The surface that the binder covers on this target, an AraC effector-binding domain-containing protein from Enterococcaceae, is built from helices, strands and loops, with aromatic side chains lying among many glutamates. The binder is a 75-residue minibinder with an opening loop and two helices.

Target sequence: MQLGEVIRVERPAFYVIGKEGKGLAEEGASWVPALWELATKDFEEIEFLVSDQKAEELEFWGLMSDGTNWLEPWQETGRYLAGVQVQTENFPPVGWVRWEMPAMTYLVVKTDEKNLTMMTEKMLMEVLPENNVQLSAAIQERYLPHFKEGEVELFFPVEPLATATVETVE

Starting binder: RRYPLNSPEGQEYLRERAERYRRYAEAQALFVRMVRAQIRLRFSRDGERKRRLRREIRDLHRRYEEAVRRARAAE

Predicted starting complex, target first:
């Protein structure tokens, strides 16, 4: 997948095991980075769950959900999972949490740190409407081990535009 | 409060979200770099590279916190 390329992907349900945190959305900078530190430092505790895969094939995910409404974009409080996709239904060891991501359709873009904000804006304001879709859940982040510095894939869960409404919390 | 995304109200909601992303652009860039560095640290086998990555992560974390503070102050 090339930088800036947008593809439509239908994914079945999948599992991610990682370090979960919850907190105020406005304070995410104080609690989210630690989750990645813990997940990577203690990764050997869950390596058995991905032992059938090569390290370069692992999928690392930053998953987000509103603190109250499952998988909706953060409003007042947020949940975040810093983890790795697993191919098994095994439960995680103590200290780790499993999220089951439902089957969804996504628009996916590979971007980098310089273009992250511009690409997110373009997706929401131009690409999604041009494809007659709208966001159906929070935007999720995938990091593959071979990515260059600052690269990330953004997964935009989508549904047909004609059936959706926007709810605000302010 | 409920708006179709293709309505003027839905478009204004999306525009507000995009403006928030722009205010947090520096912070988001630093966060993505920090995550990648953490993943690379986990799979590095060279001691000198590991020490370099640990220093980089500490620097990125500090800069990330500063960038978030600046973005919040601009709100």
């Amino acid at each position: 997948m090339q930088l800036g390329e947008v593809i439509r992907v239908e994914r079945p349900a999948f599992y991610v095991i990682g370090k979960e945190g919850k907190g105020l959305a406005e304070e995410g900078a104080s609690w989210v980075p630690a989750l990645w530190e813990l997940a990577t430092k203690d990764f050997e505790e869950i390596e058995f769950l991905v032992s059938d895969q090569k390290a370069e094939e692992l999928e690392f995910w930053g998953l987000m959900s509103d603190g109250t409404n499952w998988l909706e974009p953060w409003q007042e409080t947020g949940r975040y999972l810093a983890g790795v996709q697993v191919q098994t239904e095994n439960f995680p060891p103590v200290g780790w949490v499993r999220w089951e991501m439902p089957a969804m359709t996504y628009l996916v873009v590979k971007t980098d740190e310089k273009n992250l904000t511009m690409m997110t804006e373009k997706m929401l304001m131009e690409v999604l409407p041009e494809n007659n879709v709208q966001l159906s859940a929070a935007i999720q982040e995938r990091y593959l081990p071979h990515f260059k510095e600052g690269e990330v894939e953004l997964f935009f869960p989508v549904e047909p535009l004609a059936t959706a409404t926007v709810e605000t919390v302010e | 409060r409920r708006y179709p995304l293709n309505s003027p109200e839905g478009q204004e909601y999306l525009r507000e979200r995009a403006e928030r992303y722009r205010r947090y652009a520096e912070a988001q860039a630093l966060f993505v770099r920090m995550v990648r560095a953490q993943i690379r640290l986990r799979f590095s086998r060279d001691g000198e590279r590991k020490r370099r990555l640990r220093r980089e992560i500490r620097d990125l974390h500090r800069r990330y916190e500063e960038a978030v503070r600046r973005a919040r102050a601009a709100e």

All effects on binding described here are estimated from computed structures, and none has been tested by experiment. Each step makes one or more substitutions in the working design, the best binder so far, and is judged against it.

Step 1. Is R49E bad news for binding?

Prediction: No, binding rises, and R49E enters the working design. Neither arginine nor glutamate at this position in the binder's second helix keeps a steady contact with the target. Elsewhere, binder P4 gains target A162, while binder Y3, L5 and Y13 let go of target V166. These changes do not clearly explain the gain.

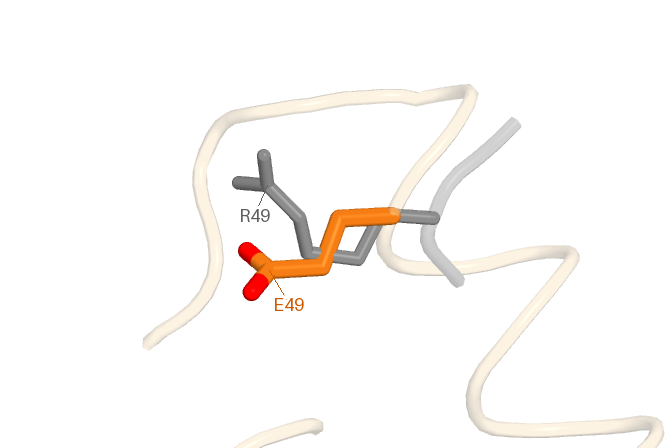
R49E, with the old side chain gray and the new one orange; target residues, blue in the close-ups, are too distant to be drawn here. In every panel, a dashed line is a polar contact in that particular model; the text counts only contacts that most of the models share.

Step 2. Suppose A25I is introduced. What happens to binding?

Prediction: Binding decreases sharply, so the substitution is set aside. The alanine, in the binder's first helix, rests against target T117, whereas the variant cannot be placed reliably on the target. A larger, branched side chain may be hard to accommodate among the present neighbors.

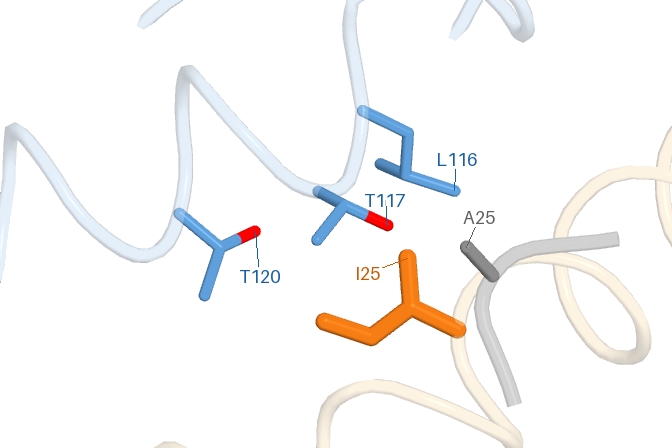
A25I overlaid on the earlier pose, with target L116, T117 and T120.

Step 3. Does R20Y + F31H + Q38K improve or worsen binding?

Prediction: It worsens binding greatly and is dropped. In the first helix, binder R20 grazes target E26, binder F31 lies against target V32, P33 and W36, and binder Q38 touches target E37 and hydrogen-bonds to T40. The variant has no dependable bound arrangement. Putting a polar histidine on a hydrophobic patch is a plausible cause, but the three effects cannot be separated.

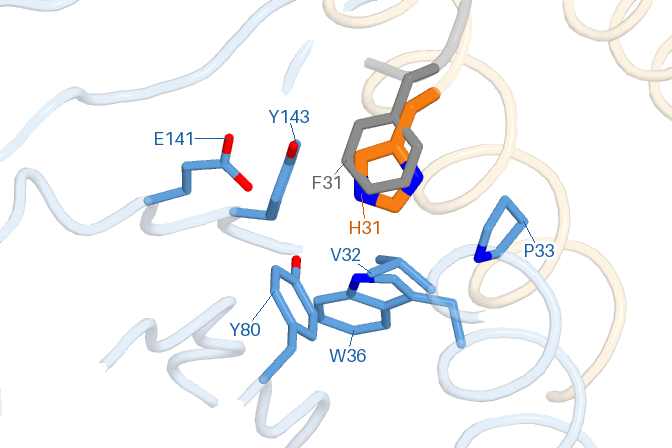
F31H overlaid on the earlier pose, with target residues including V32, P33 and W36.

Step 4. Does Y21N spell trouble for binding?

Prediction: No, binding rises by a large margin, and Y21N is carried forward. The tyrosine in the first helix leans on target T120 and L124, while asparagine only brushes T117 and T120. Binder R17 now reaches target L124, and binder V32 gains target E113 and Y143. Removing the bulky ring may let the rest of the helix settle more closely.

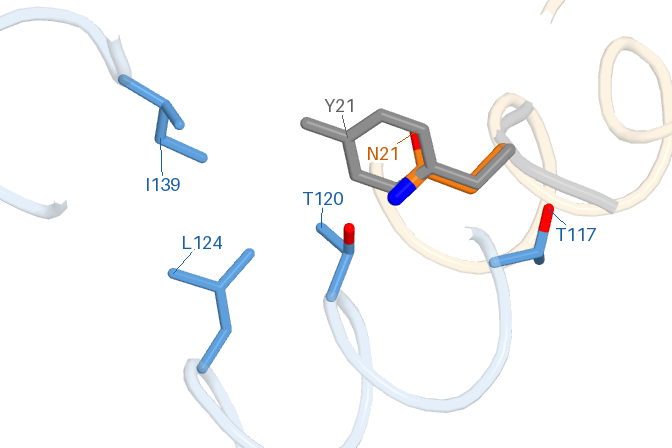
Y21N beside target T117, T120, L124 and I139.

Step 5. What happens to binding if R22K goes in?

Prediction: Binding stays about level, and the working design keeps arginine. This first-helix residue forms a salt bridge with target E121, whereas lysine merely skims target T117. Either the bridge contributes little, or retaining a positive charge near this acidic surface is enough.

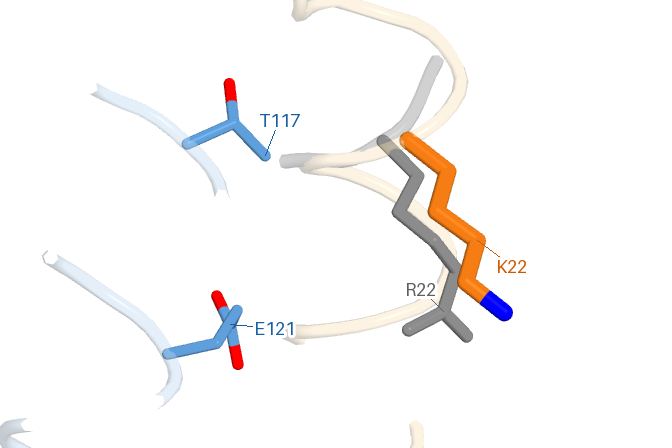
R22K with target T117 and E121.

Step 6. Is binding better or worse with Y13F?

Prediction: Neither; it looks neutral and is not adopted. In the first helix, tyrosine hardly reaches target P73, and phenylalanine sits more firmly against it. Meanwhile, binder R36 loses contact with target E149. The tyrosine hydroxyl appears dispensable.

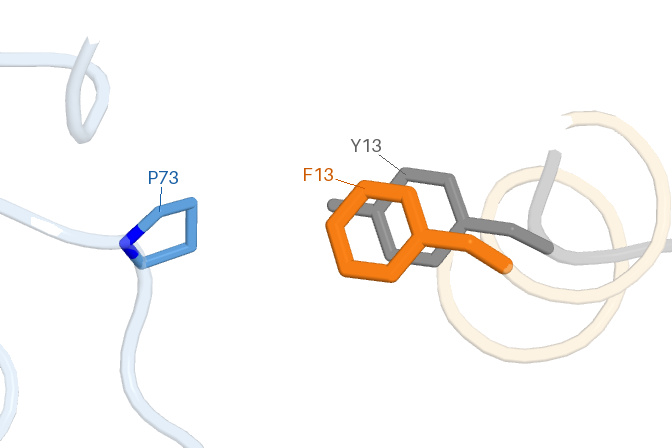
Y13F next to target P73.

Step 7. Is N21T bad news for binding?

Prediction: Yes, binding suffers, so asparagine stays. Threonine makes fuller contact with target T117, and binder M34 and H61 gain target P33, but binder V32 loses target E113 and Y143. Since asparagine outperforms both tyrosine and threonine, a light touch here may suit the seating of the helix better than close packing does.

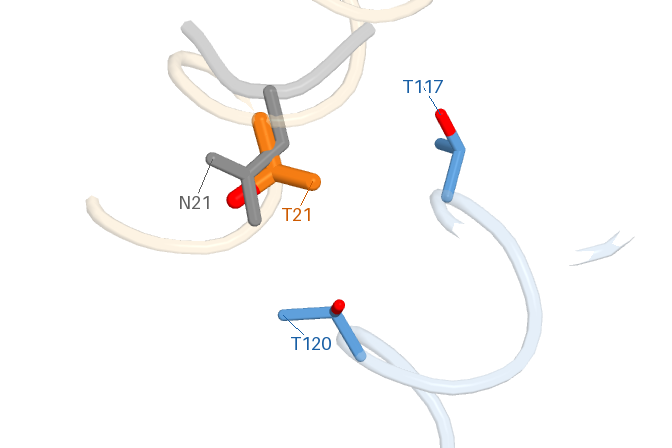
N21T alongside target T117 and T120.

Step 8. Suppose the substitution is I39Y. How does binding respond?

Prediction: Binding falls steeply, and isoleucine is retained. From the first helix, it nestles among the target aromatics W36, F60 and Y143. The variant adopts a different pose, with tyrosine against target E47, V50 and A55 and hydrogen-bonded to the V50 backbone. The aromatic cluster probably lacks room for the long, polar-tipped ring, and the new contacts do not make up for leaving it.

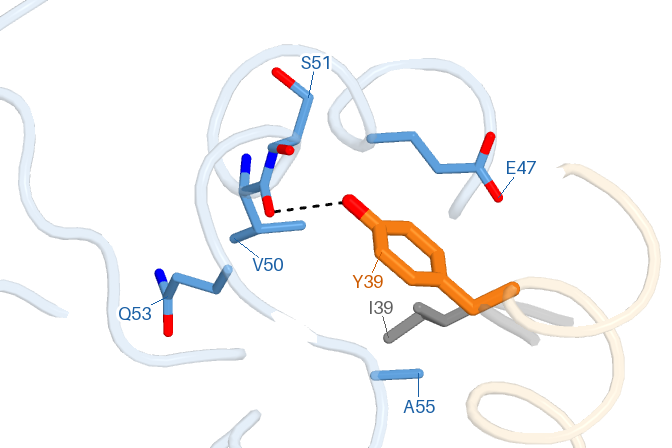
I39Y with the old binder overlaid on the new pose, near target residues including E47, V50 and A55.

Step 9. Does F43W help or harm binding?

Prediction: It harms binding and is discarded. The binder's phenylalanine, late in the first helix, fits against target F43, A55, L58 and F60, but tryptophan finds no lasting partner. The pose shifts, separating binder L14, F31 and V32 from target L124, P33 and E113, respectively. The double ring seems too large for this hydrophobic site.

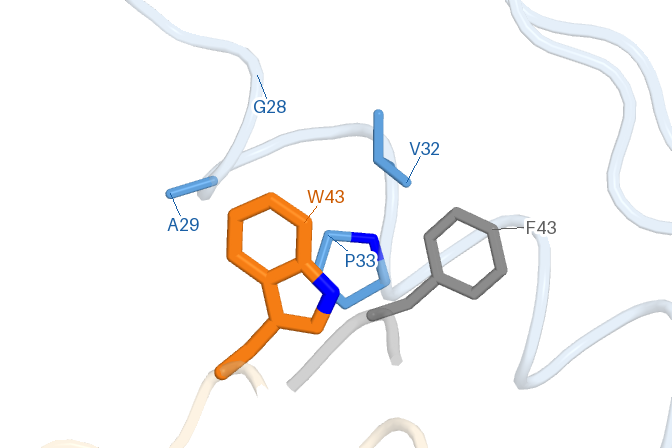
F43W with the old binder overlaid on the new pose, showing target G28, A29, V32 and P33.

Step 10. Would A25R + F31M + R42A be a setback for binding?

Prediction: Yes, binding weakens, and none of these first-helix substitutions is kept. Arginine at 25 still meets target T117. Methionine at 31 holds target V32 and P33 but loses W36, and alanine at 42 keeps target T40 while giving up target F43 and the salt bridge to E47. Binder V32 and R33 also lose contacts, although binder R2 gains a bridge to target E159. The missing aromatic contact and E47 bridge are both reasonable suspects, but neither is tested alone.

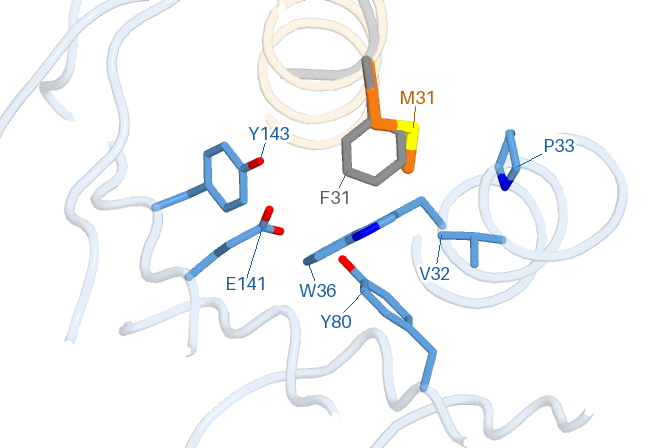
F31M among target residues including V32, P33 and W36.

Step 11. What becomes of binding with R2P + Y13F + A29E?

Prediction: Binding drops heavily, leaving the working design unchanged. In the opening loop, binder R2 forms a salt bridge with target E72 and hydrogen bonds to the backbone of target L135 and S136; proline only grazes target Q134 and E159. Phenylalanine at 13 has no steady contact, and glutamate at 29, in the first helix, lies against target E113 as alanine does. Binder V32 and R33 again lose contacts. Because Y13F alone is neutral, the lost loop anchor or the pairing of two negative charges is the likelier cause.

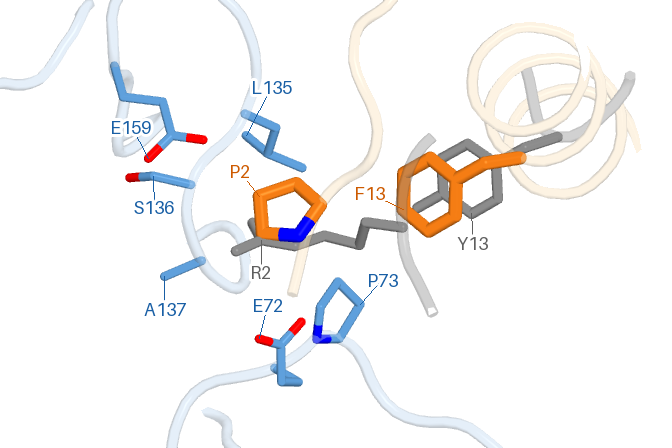
R2P + Y13F with target residues including E72, P73, S136 and E159.

Step 12. Does Q28N strengthen or weaken binding?

Prediction: Neither to any clear degree, so glutamine remains. Both amides make only glancing contact from the first helix with target L116. Binder N21 gains a hydrogen bond to the backbone of target T117 while binder R33 loses its packing against target E149, changes that may offset each other.

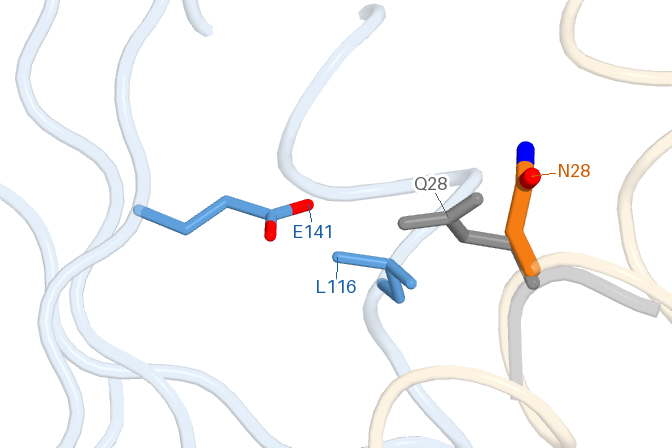
Q28N near target L116 and E141.

Step 13. Is N6A + L14V + V35M bad news for binding?

Prediction: No, the news is neutral, and the set is not carried forward. The binder's loop position 6 loses its faint contact with target L161 and A162. In the first helix, position 14 lets go of target L124 and M125, while methionine at 35 adds target F60 to valine's partners, W36 and Y143. Gains may balance losses, but the pose also differs, which obscures the individual effects.

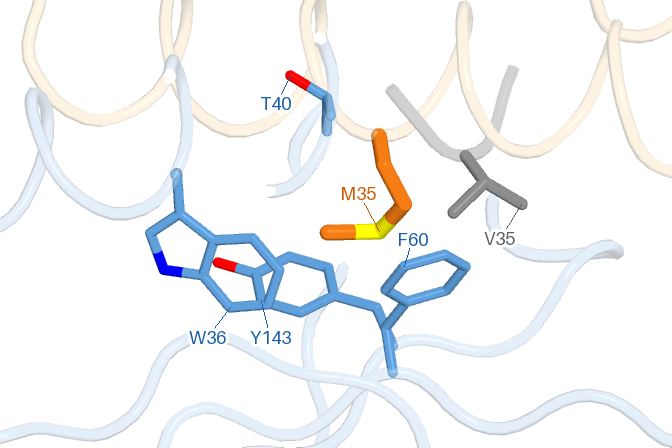
V35M with the old binder overlaid on the new pose, showing target W36, T40, F60 and Y143.

Step 14. If V35T is introduced, what happens to binding?

Prediction: Binding decreases, and valine stays. Threonine has nearly the same shape and still touches target W36 and Y143, but binder V32 loses target E113 and Y143, and binder R33 no longer rests against target E149. Exchanging a methyl for a hydroxyl probably costs binding because a polar group must shed water to sit against these rings.

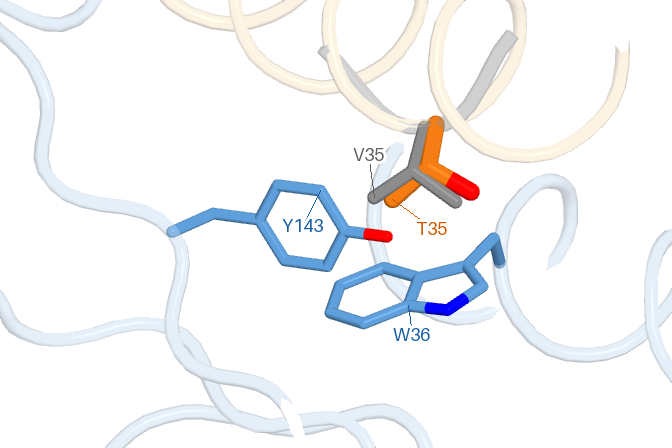
V35T with target W36 and Y143.

Step 15. Does Y64F improve or worsen binding?

Prediction: Neither; binding is much the same, and tyrosine is kept. Either ring reaches from the binder's second helix to target A29 and P33, which suggests that the ring matters more to this contact than the hydroxyl.

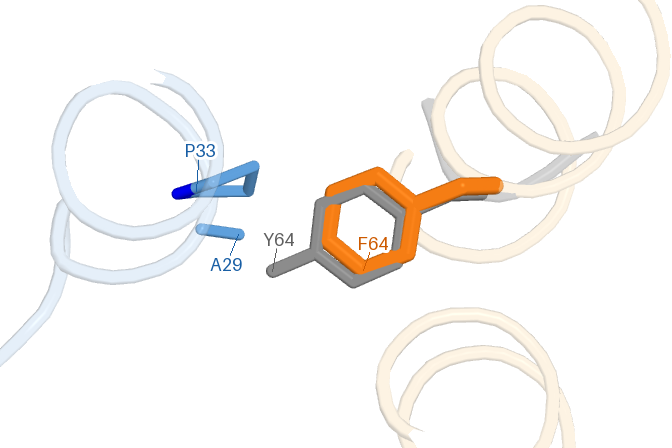
Y64F beside target A29 and P33.

Step 16. Does R23P + Y24W + A25I spell trouble for binding?

Prediction: No, binding rises, and all three first-helix substitutions join the working design. Position 23 has no steady target contact before or after. Tryptophan at 24 reaches target A29 where tyrosine has no lasting partner, and isoleucine at 25 maintains the contact with target T117. Binder Q11 gains a hydrogen bond to the backbone of target M125, while binder R17 and R36 lose target L124 and E149, respectively.

The added hydrophobic surface may help, but no single substitution can take the credit, and proline ordinarily strains a helix. A25I alone is strongly unfavorable in step 2, so its effect seems to depend on its neighbors, which now include binder N21, P23 and W24.

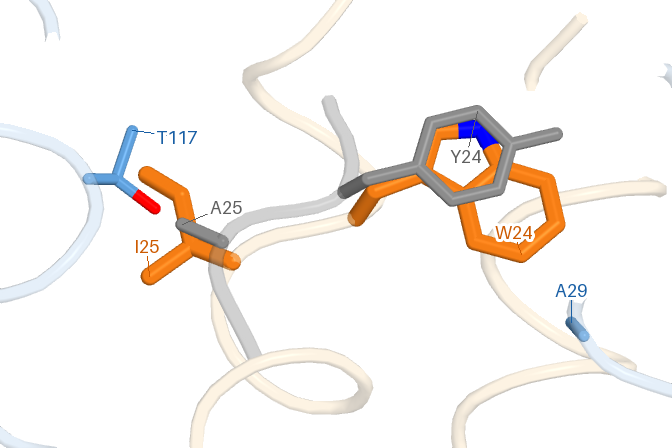
Y24W + A25I with target A29 and T117.

Step 17. Suppose V35D is introduced. What happens to binding?

Prediction: Binding decreases drastically, and the substitution is rejected. Valine lies against target W36 and Y143, whereas the aspartate variant yields no trustworthy placement. Burying a charge against these rings is likely to cost even more than burying threonine's hydroxyl.

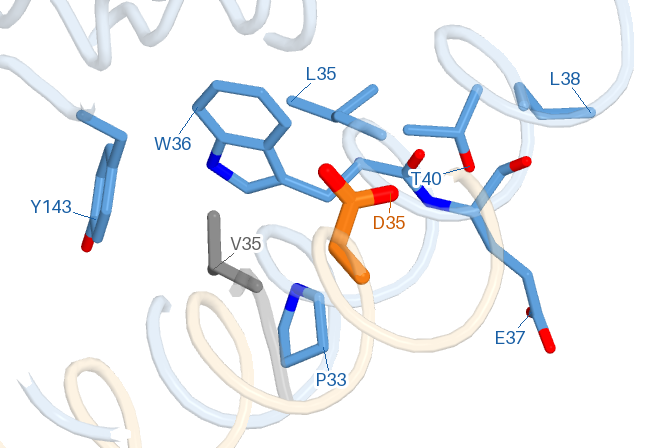
V35D overlaid on the earlier pose, with target residues including W36, E37 and Y143.

The best design overall is the one from step 16. It carries Y21N + R23P + Y24W + A25I + R49E, has a confidently modeled interface, and is predicted to bind far better than the starting binder.

Final binder: RRYPLNSPEGQEYLRERAERNRPWIEAQALFVRMVRAQIRLRFSRDGEEKRRLRREIRDLHRRYEEAVRRARAAE

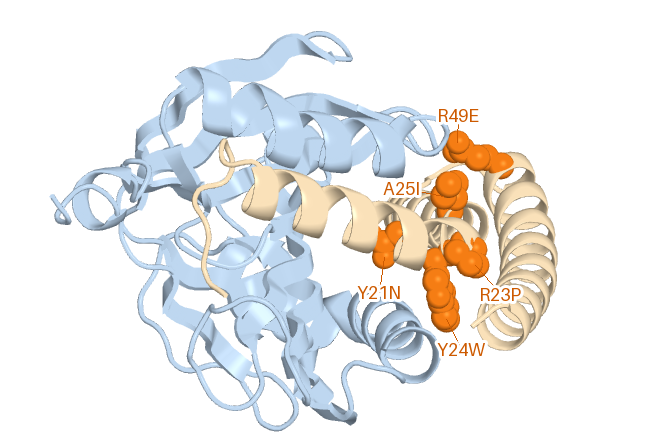
The whole final complex, with the target pale blue, the binder pale orange and the side chains that differ from the start as orange spheres.

For this target, the predictions favor a helix with a closely fitted hydrophobic face. Binder F31 covers target V32, P33 and W36, binder V35 and I39 meet the aromatic cluster around target W36 and Y143, and binder F43 lies against target F43, L58 and F60. Position 35 does best with a nonpolar side chain, while 39 and 43 prefer isoleucine and phenylalanine to the larger replacements tried. Around this core, binder R22 and R42 pair with target E121 and E47, although lysine serves about equally at 22, as does phenylalanine for tyrosine at 64. Near target T117, the models favor a small, lightly touching asparagine at binder position 21, with P23, W24 and I25 supported only as a group. Glutamate is preferred at 49 for reasons the contacts leave open.

The predictions argue against polarity or charge at binder position 35, oversized rings at 39 and 43, and tyrosine or threonine at 21. More tentatively, since the evidence comes from combined substitutions, they discourage replacing binder F31, removing the arginines at 2 and 42, or placing an acidic side chain against target E113.